# Replacements in a minibinder against Dictyostelium uL14m

The target is the large ribosomal subunit protein uL14m from Dictyostelium, or possibly one domain of it.

Target sequence: MIIKGSNFSVMDNSGARKVQCIQTLEGKKPTSLLRVGDKIVVVIKKMEKRKGGKYKLKVKKSDVCYAVIVKSKQPVRRKSGIIVNAGENGVILLTKTKEPIGTRLTGVVFKEVQRTGLLKNVSISKYII

Starting binder sequence: PPYFETEERDGKLRIRRRGSGNSITIPKDADPDDPSIEEIASNIEDPRQRAEFLRIVRRFLRQ

Computed backbone of the complex, before any changes:
């Protein structure tokens, strides 16, 4: 079950590692269940470990940004009867114009997210299930 | 060590890649030739793991 206050791992190369949902979008009530494909507002709780080189970060700890839920512990049933679920809840981060901040996926995402069109400009090979 | 952890229960096969938290569950009445099985397999980068995945699923569905 995903609700306001839920924590997520970040599945892109934006620089963030963990985020927390602080607001739902598009008029959803606080009690509404969130699912894969939903857009939310998050705060960055943990960053990836520092790289050895000089690297401009696209985000930083405590930043507030948009995100889209891309995988969930909650099982997702497909038309074929096949069910998929993840070991953790996951998102990718979005800009204020709701475009991906990262340029590639670093973790697995569910195929259901492709219908949103948000992954067009993101390298997605071998990370879709 | 095997590439996948599997569990058969109540007419369903649950498959998870070892070291991954991600799993899929396939019901016994699924079509062995369902395109979604091949689609999932195509996202497995290692050909040996991909072949093992397909072998496991198809063996289960033929039972």
């Amino acid at each position: 079950m995903i609700i306001k206050g839920s924590n997520f791992s970040v599945m892109d190369n934006s620089g963030a590692r963990k985020v927390q949902c602080i607001q739902t979008l598009e008029g959803k009530k606080p009690t509404s269940l969130l699912r894969v494909g939903d857009k939310i507002v998050v705060v960055i709780k943990k960053m990836e470990k520092r790289k050895g080189g000089k690297y401009k970060l696209k985000v930083k700890k405590s930043d507030v940004c948009y995100a889209v839920i891309v995988k969930s512990k909650q099982p997702v049933r497909r038309k074929s009867g096949i069910i998929v679920n993840a070991g953790e809840n996951g998102v990718i981060l979005l800009t204020k114009t709701k475009e991906p901040i990262g340029t590639r996926l670093t973790g697995v995402v569910f195929k259901e997210v492709q219908r949103t069109g948000l992954l067009k400009n993101v390298s997605i090979s071998k990370y879709i299930i | 060590p095997p590439y996948f952890e599997t569990e058969e229960r109540d007419g369903k096969l649950r498959i998870r890649r070892r070291g991954s938290g991600n799993s899929i569950t396939i019901p016994k009445d699924a079509d062995p030739d369902d395109p979604s099985i091949e689609e999932i397999a195509s996202n497995i980068e290692d050909p040996r793991q991909r072949a093992e995945f397909l072998r496991i699923v198809r063996r289960f569905l033929r039972q």

Every structure and every verdict on binding here comes from prediction, not measurement.

## Round 1: G21K/D34G/N43E

G21K/D34G/N43E gives a large predicted loss against the starting design, which remains the running best. Originally, G21 in the binder's third strand shares a backbone hydrogen bond with target G87, and loop residue D34 grazes target S80. Helix residue N43 rests against target I128 and hydrogen-bonds to its backbone. The variant cannot be placed reliably on the target, so its contacts offer no explanation.

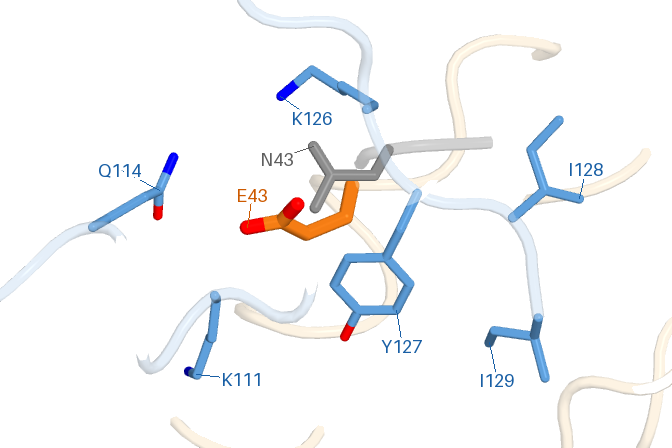
Binder replacement N43E, with the old side chain in gray, the new one in orange and target residues, including K126, I128 and I129, in blue. Only one of the repeated predictions is pictured each time, with dashes for its possible hydrogen bonds; a bond that most other predictions lack is treated as absent in the text.

## Round 2: K12Q/N22D/E45R

With K12Q/N22D/E45R, the design is expected to be a stronger binder, and it becomes the running best. In the third strand, D22 keeps the asparagine's contact with target A86 and adds a salt bridge to target K71, contact with V108 and a hydrogen bond to the G87 backbone. Binder Q12 only brushes target I83, while loop residue R45 brings a like charge near target K126. The aspartate is a plausible contributor, but its effect is not isolated.

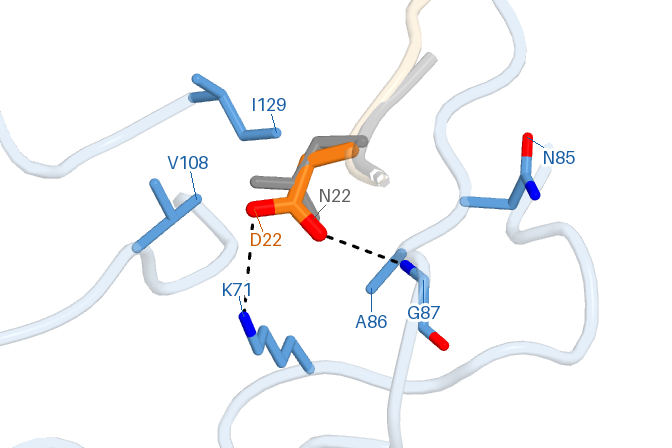
Binder replacement N22D beside target K71, A86, G87 and V108.

## Round 3: G21S/D22Q/P27D

A large predicted loss follows G21S/D22Q/P27D. Glutamine removes the charge that pairs with target K71, and serine replaces the glycine bonded to target G87. Aspartate puts a charge where binder P27 lies against target G81 and I82. Any of these might disturb the strand, but no dependable bound arrangement emerges to show which.

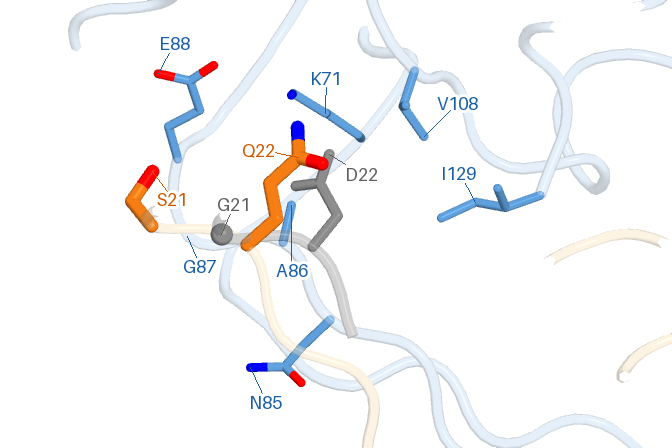
Binder replacements D22Q and G21S with target K71, A86, G87 and E88.

## Round 4: S23Q/A30Y/E39Q

S23Q/A30Y/E39Q is expected to be a much stronger binder, and all three replacements carry forward. Binder Q23 keeps the backbone pairing with target N85 but loses the serine's additional hydrogen bond. Whereas binder A30 only skims target S80, Y30 settles against target I82, as does binder I37. In the helix, Q39 gives up the glutamate's salt bridge to target K111. Better cover for the hydrophobic I82 may outweigh the lost polar contacts.

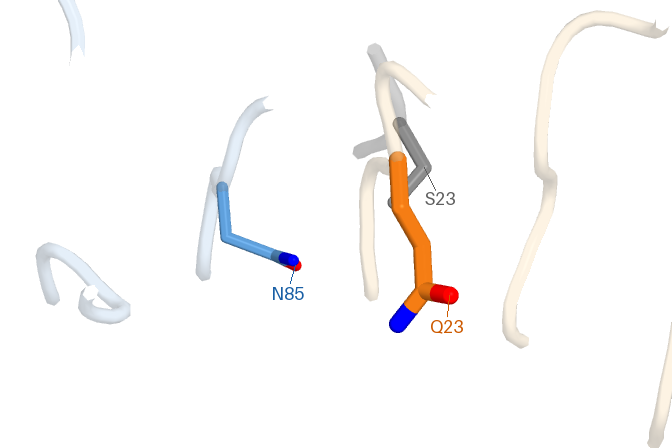
Binder replacement S23Q next to target N85.

## Round 5: S20H/Y30N/I40T

S20H/Y30N/I40T brings a large predicted loss. Binder N30 trades contact with target I82 for a hydrogen bond to the S80 backbone, binder T40 hardly reaches I82, and binder I37 leaves it. H20 finds no lasting partner, and the salt bridge from binder D22 to target K71 disappears. New hydrogen bonds, including one from binder S36 to target S80, seem a poor exchange for what is lost.

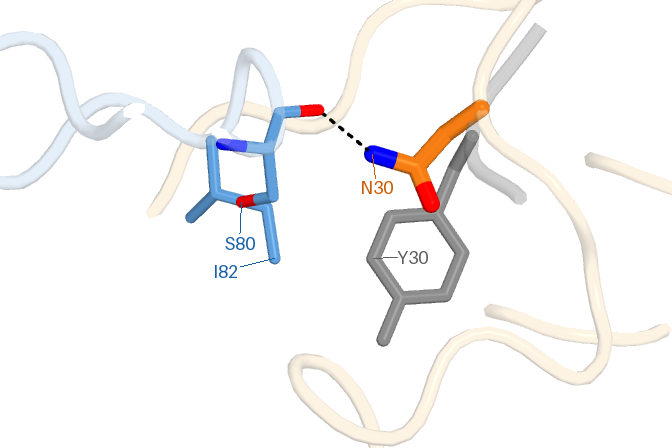
Binder replacement Y30N near target S80 and I82.

## Round 6: D22E/T25Y/I40R

The D22E/T25Y/I40R variant is expected to be a far weaker binder. E22 retains the salt bridge to target K71, and Y25 keeps its backbone bond with target I83 while leaning on that residue. R40, however, swaps nonpolar contact with target I82 for a position near the like-charged target R78. Binder I37 and N43 also lose their packing. Repulsion and a loosened helix are a reasonable reading.

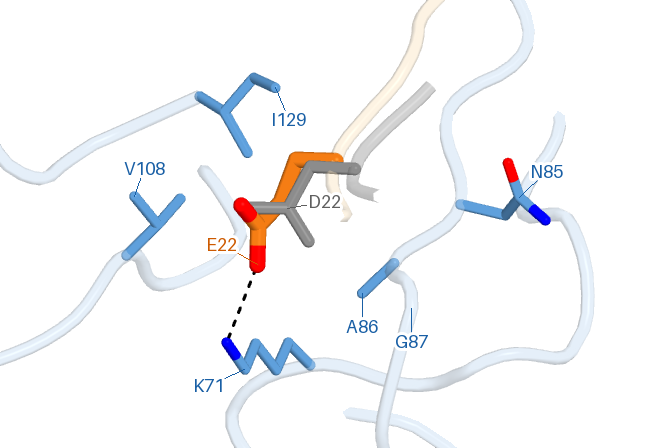
Binder replacement D22E among target K71, A86, V108 and I129.

## Round 7: G21E/D22N

Predicted binding is essentially unchanged by G21E/D22N, and the round 4 design remains the running best. Binder E21 rests against target G87. Binder N22 touches target A86 and V108 but lacks both the K71 salt bridge and the G87 hydrogen bond. That bridge therefore looks dispensable, unless the new glutamate compensates.

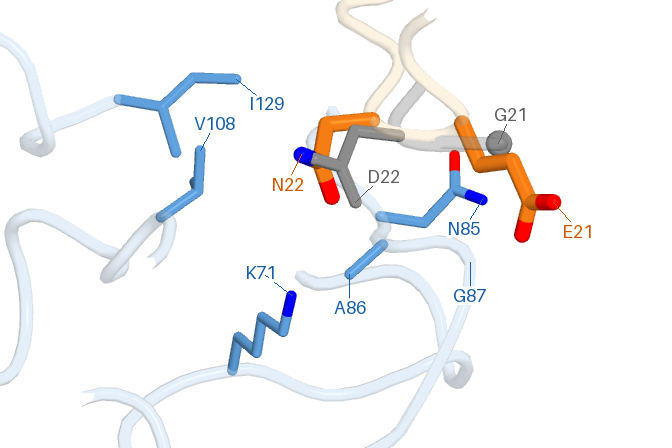
Binder replacements D22N and G21E with target K71, A86, G87 and V108.

## Round 8: G21S/Y30R/D34S

For G21S/Y30R/D34S, the result is a large predicted loss. Binder S21 gains a backbone bond with target G87, while S34 loses the aspartate's faint contact with target S80. Binder R30 turns from target I82 to S80, and binder I37 also parts from I82. As in round 5, uncovering this hydrophobic side chain may be costly.

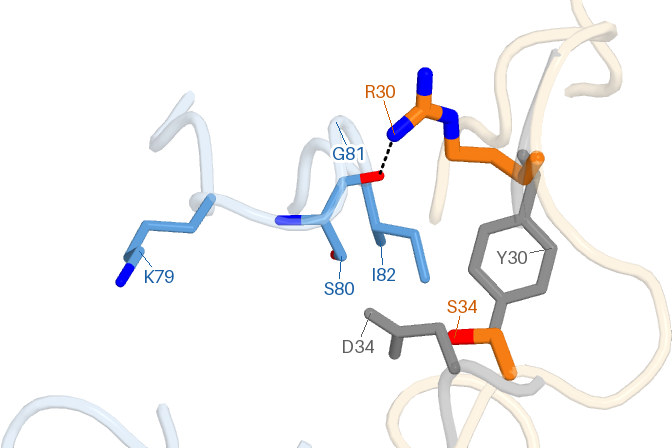
Binder replacements Y30R and D34S beside target K79, S80, G81 and I82.

## Round 9: Q23A/S42A/N43K

Q23A/S42A/N43K is expected to bind about as well as the running best and is not retained. Binder A23 preserves the pairing with target N85, which uses only backbone atoms. A42 loses the serine's hydrogen bond to target K126, and K43 bonds to the backbone of target S125 instead of I128. Binder I40 leaves target I82, but a new hydrogen bond from binder R14 to target N85 may help offset these losses.

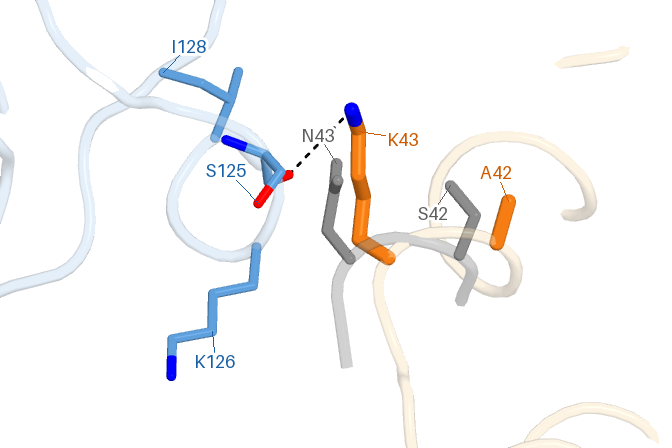
Binder replacements N43K and S42A with target S125, K126 and I128.

## Round 10: D22R/Y30F/D34N

D22R/Y30F/D34N produces a large predicted loss. Arginine puts a positive charge where the binder's aspartate pairs with target K71, so repulsion is conceivable. F30 keeps an aromatic ring at the position facing target I82, and N34 removes a charge near target S80. The modelled complex is too uncertain to distinguish these effects.

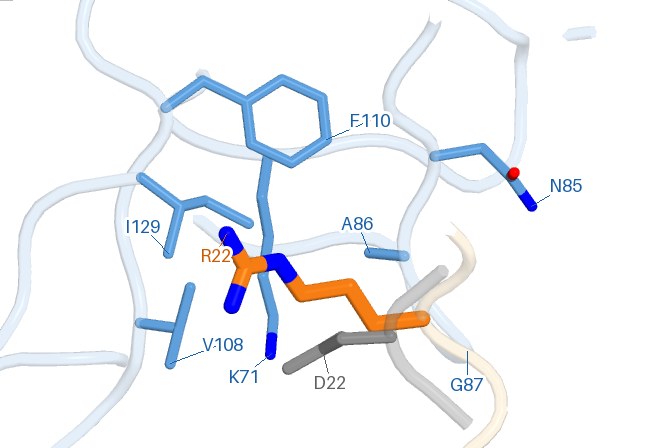
Binder replacement D22R, with the variant laid onto the earlier design's pose, near target K71, A86, V108 and F110.

## Round 11: Q23A/N43L/R45K

Q23A/N43L/R45K is expected to be a weaker binder. A23 again holds the backbone bond to target N85. L43 cannot reproduce the asparagine's side-chain hydrogen bonding and only grazes target I128 and I129. K45 stays against target K126 but loses the arginine's packing and hydrogen bond with Y127. Since Q23A also appears in the neutral round 9, the other two replacements are likelier causes.

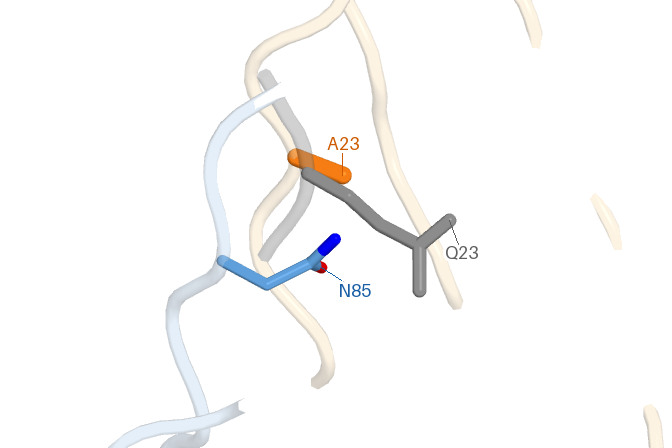
Binder replacement Q23A next to target N85.

## Round 12: I24T/D34A/S36T

A large predicted loss accompanies I24T/D34A/S36T. Binder T24, like the isoleucine, makes only glancing contact with target I82, I83 and V84, while binder A34 and T36 lose already marginal contacts around target S80. Elsewhere, binder D22 loses its bridge to target K71, and binder N43 its packing against target I128. The small changes at the replaced positions do not explain so large an effect.

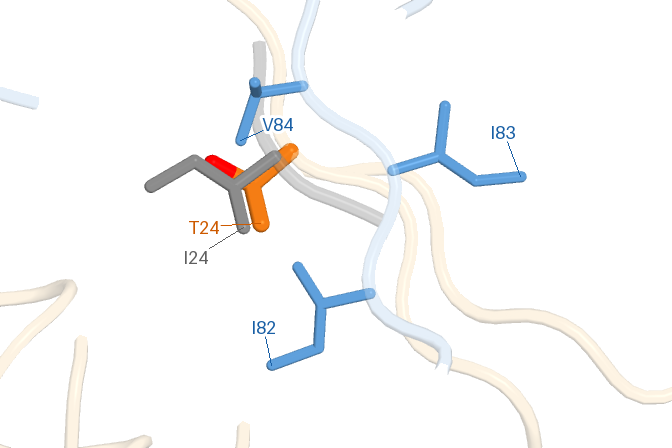
Binder replacement I24T alongside target I82, I83 and V84.

## Round 13: D22L/P27L/D34S

D22L/P27L/D34S leaves predicted binding about level, so the running best stands. Binder L22 exchanges the aspartate's contacts for one with target I129, and S34 still skims target S80. Binder L27 reaches target R77 and I83 and adds a backbone bond with G81, while binder Y30 and D31 gain contacts around target S80. These additions appear to be balanced by packing lost at binder I37, I40 and N43.

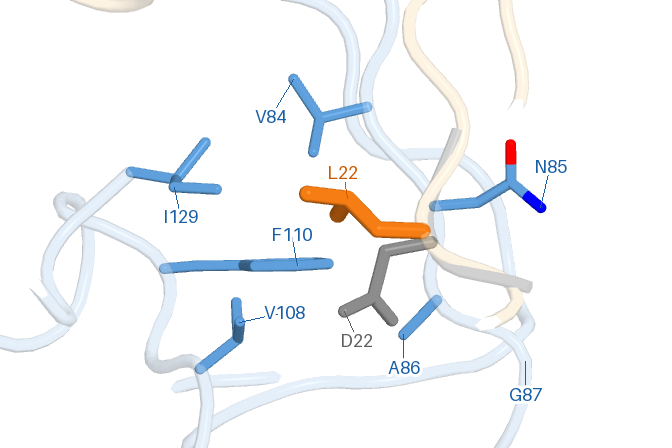
Binder replacement D22L among target A86, V108, F110 and I129.

## Round 14: Y30A/Q39L

Y30A/Q39L yields a predicted gain and becomes the running best. Where binder Q39 scarcely meets target K111, L39 nestles against K111, I128 and I129. Leucine plausibly suits the two isoleucines and the lysine's aliphatic stem. The restored binder A30 still contacts target I82, now joined by binder I24 and P27, so the tyrosine is unnecessary in this setting. The gain comes although binder I40 leaves target I82 and binder D22 loses target K71 and A86.

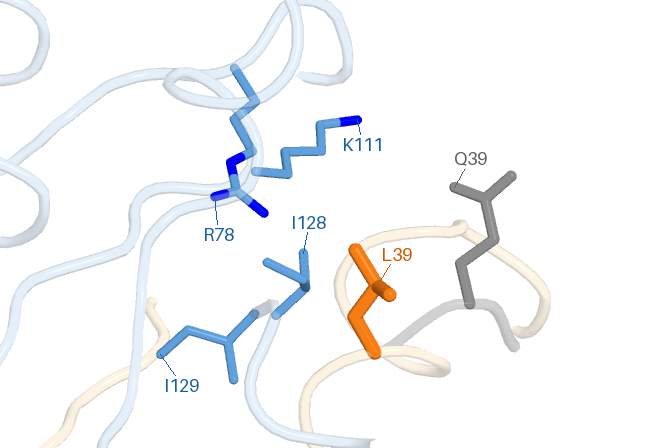
Binder replacement Q39L with target R78, K111, I128 and I129.

## Round 15: Q23M/D34E/L39D

With Q23M/D34E/L39D, the design is expected to be a much weaker binder. M23 keeps only the backbone bond to target N85. E34 touches target S80 but lacks the aspartate's hydrogen bond to it and contact with I82. Binder I24 and A30 also leave I82, and binder S36 loses a hydrogen bond to target R78. Binder D39 trades the leucine's packing for a salt bridge to target K111, and binder D22 regains its bridge to target K71, but these charge pairs apparently cannot compensate.

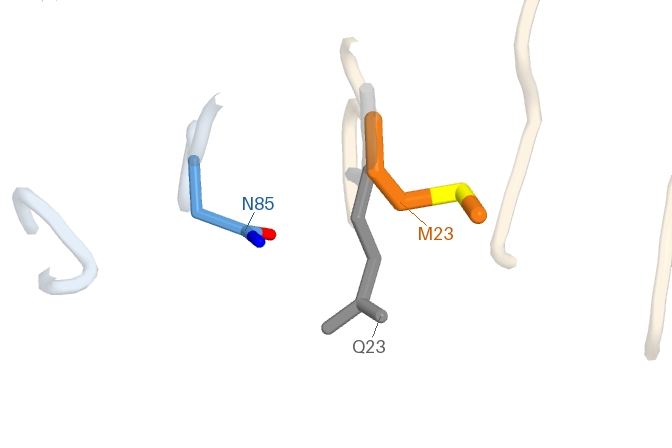
Binder replacement Q23M next to target N85.

## Round 16: D22S/I37A/L39H

D22S/I37A/L39H results in a large predicted loss. In the running best, D22 hydrogen-bonds to the backbone of target G87, I37 covers target I82, and L39 sits against target K111, I128 and I129. A small alanine and a more polar histidine could weaken both nonpolar patches, but this is conjecture because the variant has no trustworthy placement.

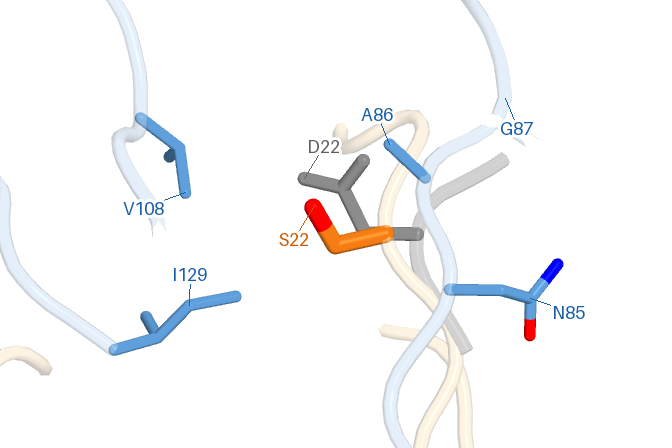
Binder replacement D22S near target A86, G87, V108 and I129.

## The design carrying K12Q/N22D/S23Q/E39L/E45R

The best design overall comes from round 14 and is expected to be a far stronger binder than the starting design.

Final binder sequence: PPYFETEERDGQLRIRRRGSGDQITIPKDADPDDPSIELIASNIRDPRQRAEFLRIVRRFLRQ

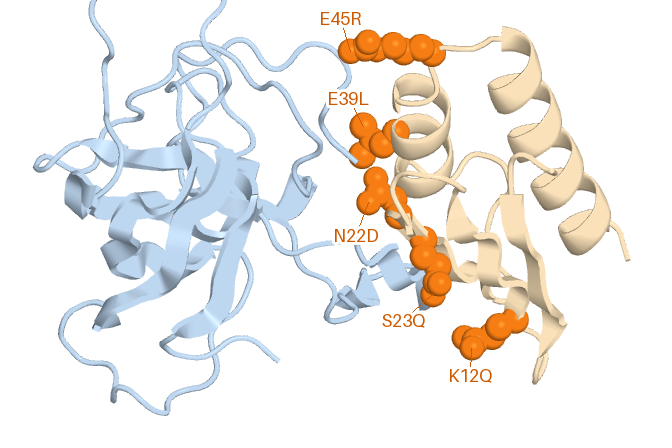
The whole final complex, with the target in pale blue, the binder in pale orange and side chains that differ from the start as orange spheres.

The predictions favor a binder strand paired with the target's, through backbone bonds from binder positions 23 and 25 to target N85 and I83. They also favor mostly nonpolar cover for target I82, supplied by binder I24, P27, A30 and I37. On the binder helix, aliphatic side chains are preferred at positions 39 and 40: leucine meets target K111, I128 and I129, and isoleucine meets I129.

Around these patches, the predictions favor hydrogen-bonding residues. Binder D22, Q23, D34, S36, N43 and R45 bond to target G87, N85, S80, R78, K126 and Y127, respectively, although several can be replaced in variants with no predicted change.

Salt bridges to target K71 or K111 appear optional and not worth a sacrifice of packing. Choices to avoid include asparagine or arginine at binder position 30, threonine at 24, alanine at 37, aspartate or histidine at 39, and threonine or arginine at 40. Each occurs only alongside other replacements, so these cautions are inferences from combined predicted losses.